The binder covered a patch of a bacterial nucleotidyltransferase family protein where short stretches of helix met loops, placing leucines and prolines beside exposed backbone and glutamates. The binder was a nanobody, numbered here sequentially along its chain, as is the target. All structures and binding effects are computational predictions, and nothing was measured experimentally.

Target sequence: MNQTAAIVLAAGASRRLGQPKQALLHVGEPLLLRAARLARAAGAEPVIVVLGAYAAQLRPLLAGETVQIVENPDWEAGMGSSIRCGMAALPDTCEAVLFLVVDQPGLSVTHLQALLQATSGPYSMAASAYGQKLGVPAVFTARHFAALRTHEGPNGARQLLRSLPEQVARVPFPEGAWDIDRPEDLDRLSP

Starting nanobody: QVQLVESGGGLVRTGGSLRLSCAASGSISSLQLYKWYRQAPGLQREWIATIYSKTFSKYASSVEGRFTGSRENEETVYLYLNNLEPEDTAVYYCEVYLILEAESYWGQGTQVTVSS

Co-folded model of the target and the binder:
């Protein structure tokens, strides 16, 4: 089995929500811990967690977890800076990387496994499909690491997916459209 | 201005059980987590459990399967100690970590003594 790392993008400030979404509970489990657990259960190793806006507040939640924590001091520059920060921690032995966020309570191990298995043949990438749109979680094979390490801009990995659509396996994830972004989205959680 | 009080310690025989309580008073925000530690004489304090919610907790390998944490509400957590061994003899401490404040508060501890 080729080594695939996971990068949990958890650096955001949750400004529309007004509190750190990473610490919110879903079925009793903090969203940050849930994302890391699902990635590991799907077979990703290592699991790298990128913290930013709430790094000091959130680091104690991860104490004792089998994860690598990296802090992105440039988190305000957008998702691209957090992707570069996580990629800098990626072991040289990894042949693929899985990116995921914490704010998709509908995420499952089954979906992540489908993404990890979808990169074969013509597909050097796999992405979650929300109707016609593509997004995270997403898997990139090593041929894309240079682009991920140097990409500028707020959209991060989505621009790469759009640039080479014939190389992207689309894995349906309608449940992922229901993310936690604003206070009214809290009804989607079972604390 | 948070105060923690642990209780429920005592003397128990090997194989016995105890329930420890940790009660917080003062200004407790809704984003918090509780941790249990223990300290045997002459040793460093050892983390043993983190209680995130009523249904989600994590444990050190030394106590997993024997100790169970639970949470009654935002101010009260428990630690059930089962199948106790003399090596479990220690002062048990509770910590509450207030996530938004990035601040911790500690109790004074409760003694657990396990006799042969």
């Amino acid at each position: 089995m080729n080594q695939t790392a996971a990068i949990v993008l958890a650096a955001g400030a949750s400004r529309r929500l007004g509190q750190p979404k990473q610490a919110l509970l879903h079925v009793g489990e903090p969203l940050l811990l849930r994302a890391a657990r699902l990635a590991r259960a799907a077979g990703a190793e290592p699991v790298i967690v990128v913290l930013g806006a709430y790094a000091a507040q959130l680091r104690p939640l991860l104490a004792g977890e089998t994860v690598q924590i990296v802090e992105n001091p440039d988190w305000e520059a957008g998702m691209g800076s957090s992707i570069r920060c996580g990629m800098a921690a990626l072991p040289d032995t990894c042949e693929a990387v899985l990116f995921l966020v914490v704010d998709q309570p509908g995420l499952s191990v089954t979906h992540l496994q489908a993404l990890l298995q979808a990169t074969s043949g013509p597909y050097s990438m796999a992405a979650s499909a929300y109707g016609q749109k593509l997004g995270v979680p997403a898997v990139f094979t090593a041929r894309h690491f240079a682009a991920l390490r140097t990409h500028e801009g707020p959209n991060g990995a989505r621009q790469l997916l759009r640039s080479l659509p014939e190389q992207v396996a689309r894995v349906p994830f309608p449940e992922g459209a229901w993310d936690i972004d604003r206070p009214e989205d809290l009804d989607r959680l079972s604390p | 201005q948070v105060q923690l009080v642990e209780s429920g310690g005592g003397l128990v025989r090997t194989g016995g059980s105890l329930r420890l309580s940790c009660a917080a008073s003062g200004s407790i925000s809704s984003l918090q987590l509780y941790k249990w530690y223990r300290q045997a004489p002459g040793l460093q304090r050892e983390w043993i459990a983190t209680i995130y919610s009523k249904t989600f907790s994590k444990y050190a390998s030394s106590v997993e399967g024997r100790f169970t944490g639970s949470r009654e509400n935002e101010e009260t957590v428990y630690l059930y100690l089962n199948n106790l061994e003399p090596e479990d003899t220690a002062v048990y401490y509770c910590e509450v970590y207030l996530i938004l404040e990035a601040e911790s508060y500690w109790g004074q501890g409760t003694q657990v003594t396990v006799s042969s």

The nanobody's CDR2 lay along the target's Gly28 to Pro30 loop and reached Glu65. CDR3 rested against the helical stretch from Ala56 to Leu61 and against Ala23, while CDR1 touched Pro20 and Leu61.

## Mutant 1: position 99

The first mutant had proline in place of Ile99, a CDR3 residue that packed against the target's Ala23, Gln57 and Leu61. Binding was expected to fall sharply relative to the starting design. No reliable pose emerged, perhaps because proline shortens the side chain's reach and constrains the loop.

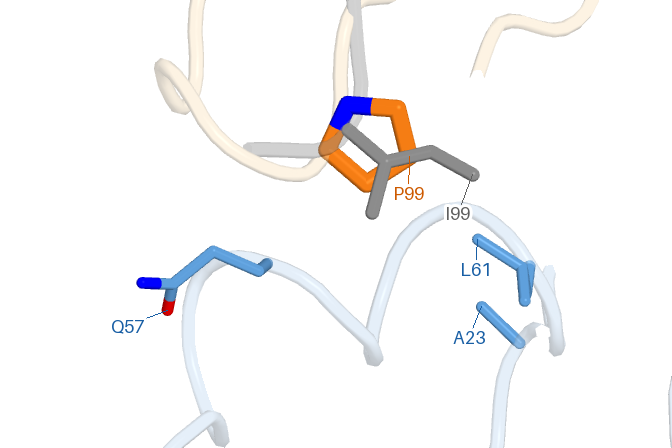
Proline (orange) in place of Ile99 (gray), with the target's Ala23, Gln57 and Leu61 in blue. The close-ups each come from a single predicted structure, whose polar contacts are dashed; the text follows the consensus of the predictions, so the two can differ.

## Mutant 2: positions 55 and 99

Serine went in place of Thr55 in CDR2, which grazed the target's Val27 and Gly28, and phenylalanine in place of Ile99. The modelled complex seemed more loosely bound. Ser55 made the same light contact, while Phe99 kept Ala23 and Leu61 but traded Gln57 for Leu58. Elsewhere, the binder's Leu31 gained Gln19 and its Tyr52 packed against Leu61, but its Tyr97 lost a hydrogen bond to Ala56. The ring may have displaced CDR3, although the serine could also have contributed.

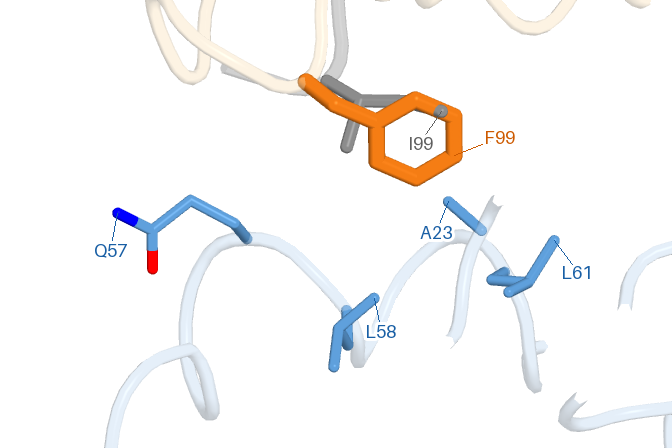
Phenylalanine in place of Ile99, near the target's Ala23, Gln57, Leu58 and Leu61.

## Mutant 3: positions 56 and 99

This mutant combined tryptophan in place of Phe56, which lay across the target's Gly28, Glu29 and Pro30, with asparagine in place of Ile99. The prediction was a large loss, with no dependable pose. A polar amide probably suited Ala23 and Leu61 poorly, but the bulkier ring at 56 could equally have been responsible.

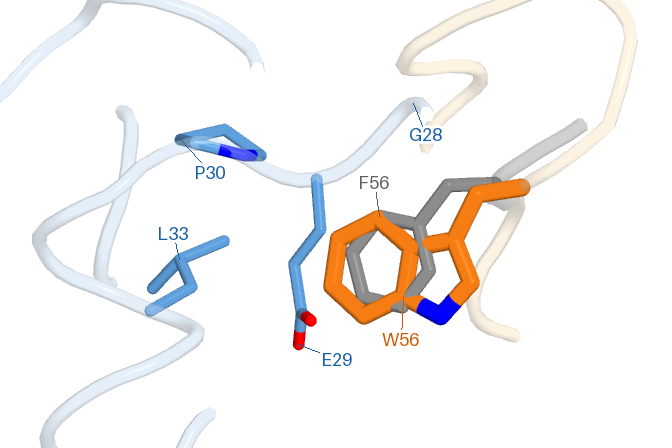
Tryptophan in place of Phe56, near the target's Gly28, Glu29, Pro30 and Leu33.

## Mutant 4: positions 53 and 56

Proline went in place of Ser53, which hydrogen-bonded to the backbone of the target's Gly28, and isoleucine in place of Phe56 on the same target loop. Predicted binding trailed far behind the starting design, and the nanobody could not be placed with confidence. Losing a hydroxyl and a flat ring together may have loosened CDR2's hold.

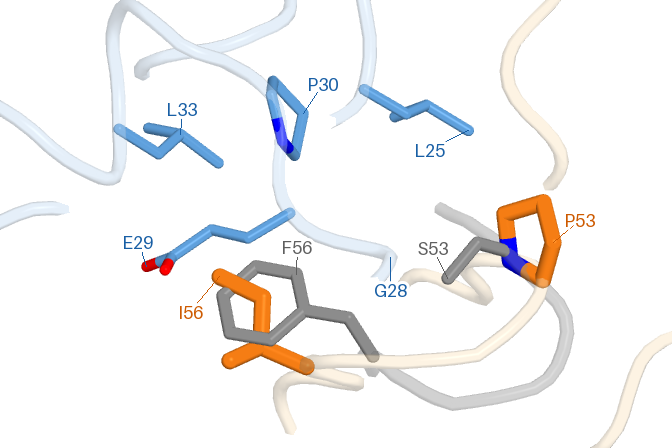
Proline in place of Ser53 and isoleucine in place of Phe56, overlaid on the earlier pose near the target's Leu25, Gly28, Glu29 and Pro30.

## Mutant 5: positions 58 and 97

Arginine went in place of Lys58, the CDR2 salt-bridge partner of the target's Glu65, and phenylalanine in place of Tyr97 in CDR3. That tyrosine packed against Gln57 and Pro60 and hydrogen-bonded to the backbone of Ala56 and Gln57. Binding was expected to increase, and both substitutions were carried forward.

Arg58 kept the salt bridge, despite nearing the like charge of the target's Arg37. Phe97 kept the packing without the hydrogen bonds. The binder's Lys35 gained a hydrogen bond to the Pro60 backbone, its framework Trp47 met Gly64 and its Tyr52 packed against Leu61, while its Leu31 left Pro20. The nanobody may have settled into a better fit, though neither substitution could be credited alone.

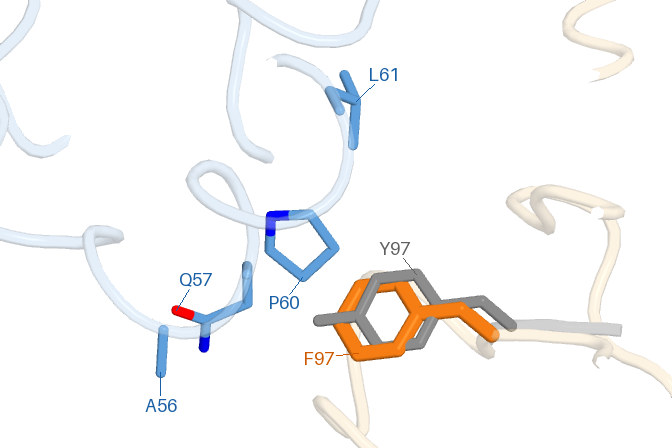
Phenylalanine in place of Tyr97, near the target's Ala56, Gln57, Pro60 and Leu61.

## Mutant 6: positions 56 and 99

Glutamate went in place of Phe56, which now also touched the target's Leu33, and tyrosine in place of Ile99, which contacted Ala23 and Leu61. The modelled complex seemed far more loosely bound than the best design so far and had no reliable pose. An acid beside the target's Glu29 could have been repelled, and tyrosine may have crowded the other site.

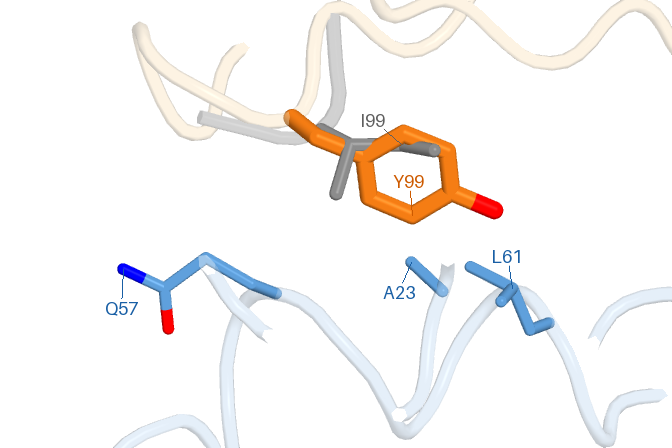
Tyrosine in place of Ile99, overlaid on the earlier pose near the target's Ala23, Gln57 and Leu61.

## Mutant 7: positions 31, 58 and 97

Phenylalanine went in place of both Leu31, a CDR1 residue grazing the target's Gln19, and Arg58, the partner of Glu65. Tyrosine returned in place of Phe97, against Gln57 and Pro60. The computed result was a large loss, with no trustworthy pose. Tyrosine had been accommodated before, so suspicion fell more on the missing positive charge or the added bulk at 31.

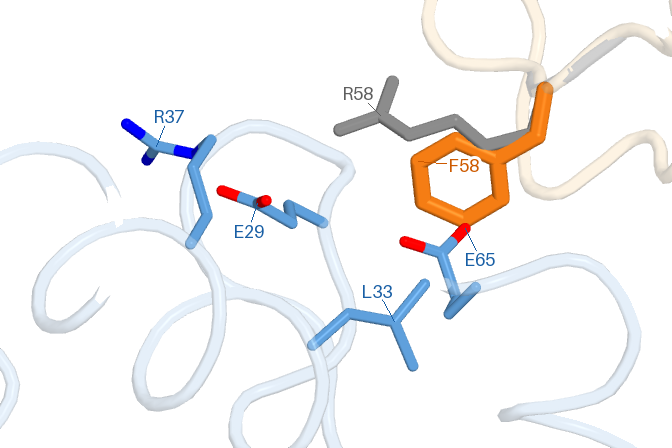
Phenylalanine in place of Arg58, overlaid on the earlier pose near the target's Glu29, Leu33, Arg37 and Glu65.

## Mutant 8: position 33

This mutant had valine in place of the binder's Leu33, a CDR1 residue packed against the target's Leu61. Its predicted binding surpassed that of the best design so far, and valine was kept. Val33 still touched Leu61. The binder's Arg58 no longer sat close to Arg37 and kept its salt bridge to Glu65, though not its packing there, while Phe56 left the target's Leu33. The smaller side chain may have allowed a shift that eased charge repulsion.

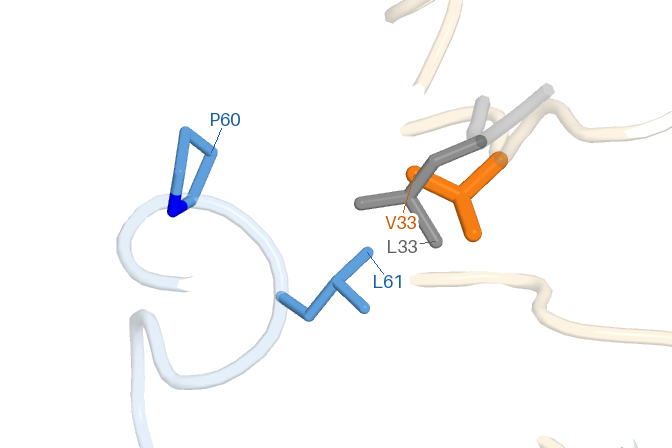
Valine in place of the binder's Leu33, near the target's Pro60 and Leu61.

## Mutant 9: positions 53, 56 and 97

Alanine went in place of Ser53 and leucine in place of Phe56, both on the target's Gly28 loop, with proline in place of Phe97, which covered Gln57 and Pro60. Binding was expected to drop steeply, and no convincing pose was found. A hydrogen-bonding group and two rings disappeared together, so the cause could not be narrowed down.

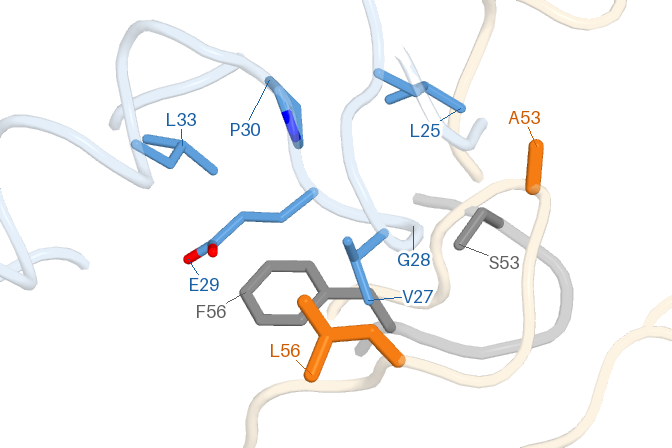
Alanine in place of Ser53 and leucine in place of Phe56, near the target's Leu25, Gly28, Glu29 and Pro30.

## Mutant 10: position 52

Phenylalanine went in place of Tyr52, a CDR2 residue that packed against the target's Pro30, Leu33 and Leu61 and hydrogen-bonded to the Leu61 backbone. The modelled complex seemed about as tightly bound, and tyrosine stayed. Phe52 preserved the packing without the hydrogen bond, and the binder's Phe97 gained contact with Leu61. The ring apparently mattered more than its hydroxyl.

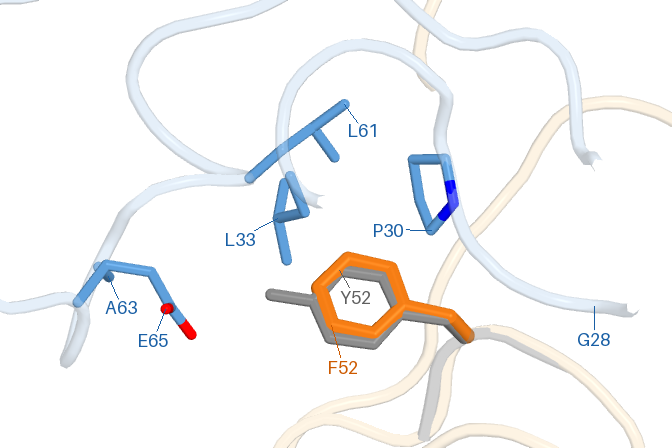
Phenylalanine in place of Tyr52, near the target's Pro30, Leu33 and Leu61.

## Mutant 11: positions 52, 55 and 58

Aspartate went in place of both Tyr52, on the target's hydrophobic patch, and Thr55, beside Val27 and Gly28. Histidine went in place of Arg58, opposite Glu65. The prediction was a large loss, without a reliable pose. Besides removing a ring, these substitutions made CDR2 more negative, probably a poor match for the target's Glu29 and Glu65.

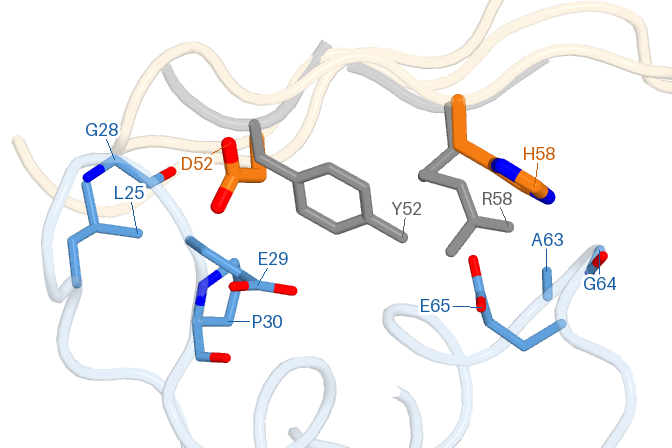
Aspartate in place of Tyr52 and histidine in place of Arg58, overlaid on the earlier pose near the target's Glu29, Pro30 and Glu65.

## Mutant 12: positions 53 and 58

Glycine went in place of Ser53, which bonded to the target's Gly28, and tyrosine in place of Arg58, which paired with Glu65. Predicted binding lagged far behind the best design so far, and the pose was uncertain. Neither new side chain could reproduce the old interaction, and either loss might have sufficed.

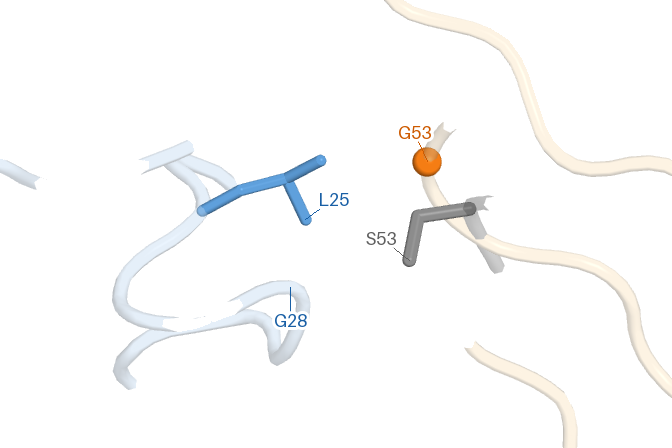
Glycine in place of Ser53, near the target's Leu25 and Gly28.

## Mutant 13: positions 29, 31 and 55

In CDR1, proline went in place of Ser29, which had no lasting target contact, and methionine in place of Leu31, which grazed the target's Gln19. Valine went in place of Thr55, beside Val27 and Gly28. Binding was expected to increase, and all three were carried forward.

Pro29 made no steady contact, Met31 brushed Gln19, Pro20 and Ala23, and Val55 stayed peripheral, while the binder's Tyr52 lost its packing against Leu61. These contacts did not explain the gain, though proline may have stiffened CDR1.

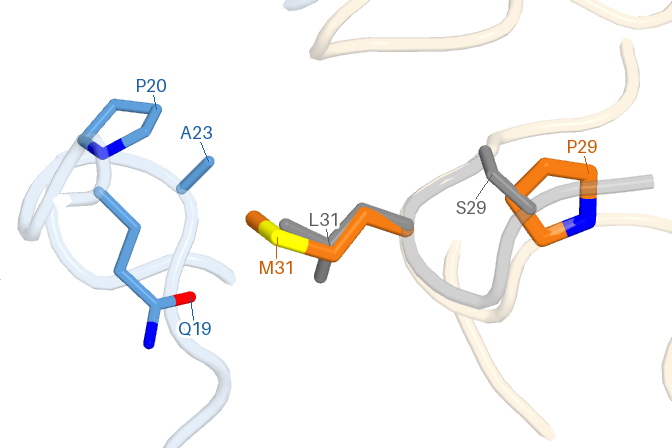
Proline in place of Ser29 and methionine in place of Leu31, with the target's Gln19, Pro20 and Ala23.

## Mutant 14: position 97

This mutant had leucine in place of Phe97, which packed against the target's Gln57 and Pro60. The modelled complex seemed much more loosely bound. Leu97 retained only Pro60, suggesting that a broad ring was needed to span this part of the helix.

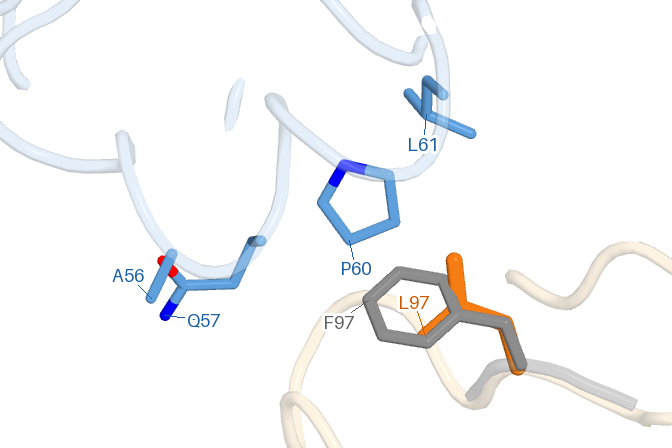
Leucine in place of Phe97, near the target's Ala56, Gln57, Pro60 and Leu61.

## Mutant 15: positions 55 and 97

Leucine went in place of both Val55, which grazed the target's Val27 and Gly28, and Phe97, on Gln57 and Pro60. The computed result was a large loss. Leu55 packed against Val27, but Leu97 again held only Pro60, and the binder's Ala102 left Ala56. The new contact evidently could not offset a substitution that had been costly by itself.

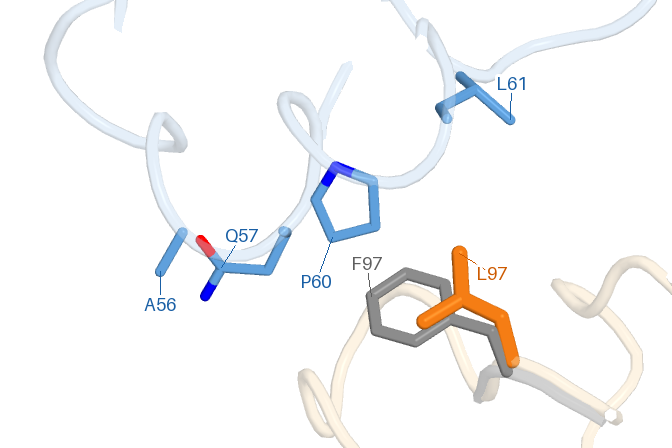
Leucine in place of Phe97 in the double mutant, near the target's Ala56, Gln57, Pro60 and Leu61.

## Mutant 16: position 99

Tyrosine went in place of Ile99, against the target's Ala23 and Leu61, this time alone. Predicted binding fell far short of the best design so far. Tyr99 touched the same residues, so the contacts offered no explanation. Together with the other substitutions here, it suggested a site suited to a compact, branched hydrophobic side chain.

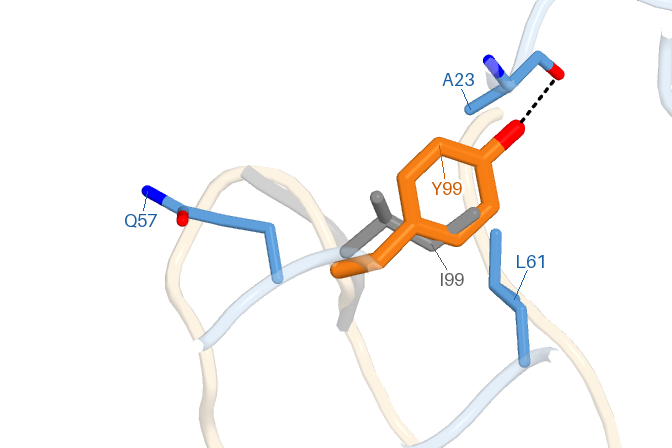
Tyrosine in place of Ile99, near the target's Ala23, Gln57 and Leu61.

## The overall best design

Mutant 13 was the overall best, with a confidently modelled interface and far better predicted binding than the start. It carried Pro29, Met31, Val33, Val55, Arg58 and Phe97.

Final nanobody: QVQLVESGGGLVRTGGSLRLSCAASGSIPSMQVYKWYRQAPGLQREWIATIYSKVFSRYASSVEGRFTGSRENEETVYLYLNNLEPEDTAVYYCEVFLILEAESYWGQGTQVTVSS

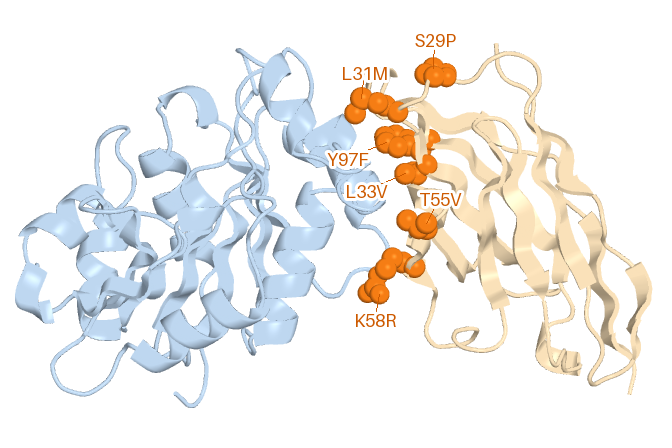
The final complex, with the target pale blue, the binder pale orange and side chains that differ from the start as orange spheres.

## What this target wants

The predictions favored hydrophobic packing around the target's Pro60 and Leu61: valine over leucine at binder position 33, isoleucine at 99, and an aromatic ring at 97 that also reached Gln57. Position 52 accepted tyrosine or phenylalanine against the target's Pro30 and Leu33. The binder's Lys35, Trp47, Leu100 and Ala102 added contacts but were never varied.

The favored designs also kept Ser53 and Phe56 on the target's Gly28 loop and a positive side chain at 58 facing Glu65, although these positions were only changed in combination. Peripheral positions 29, 31 and 55 had room for variation. The predictions argued against leucine at 97, against proline or aromatic rings at 99 and, less directly, against acidic residues in CDR2.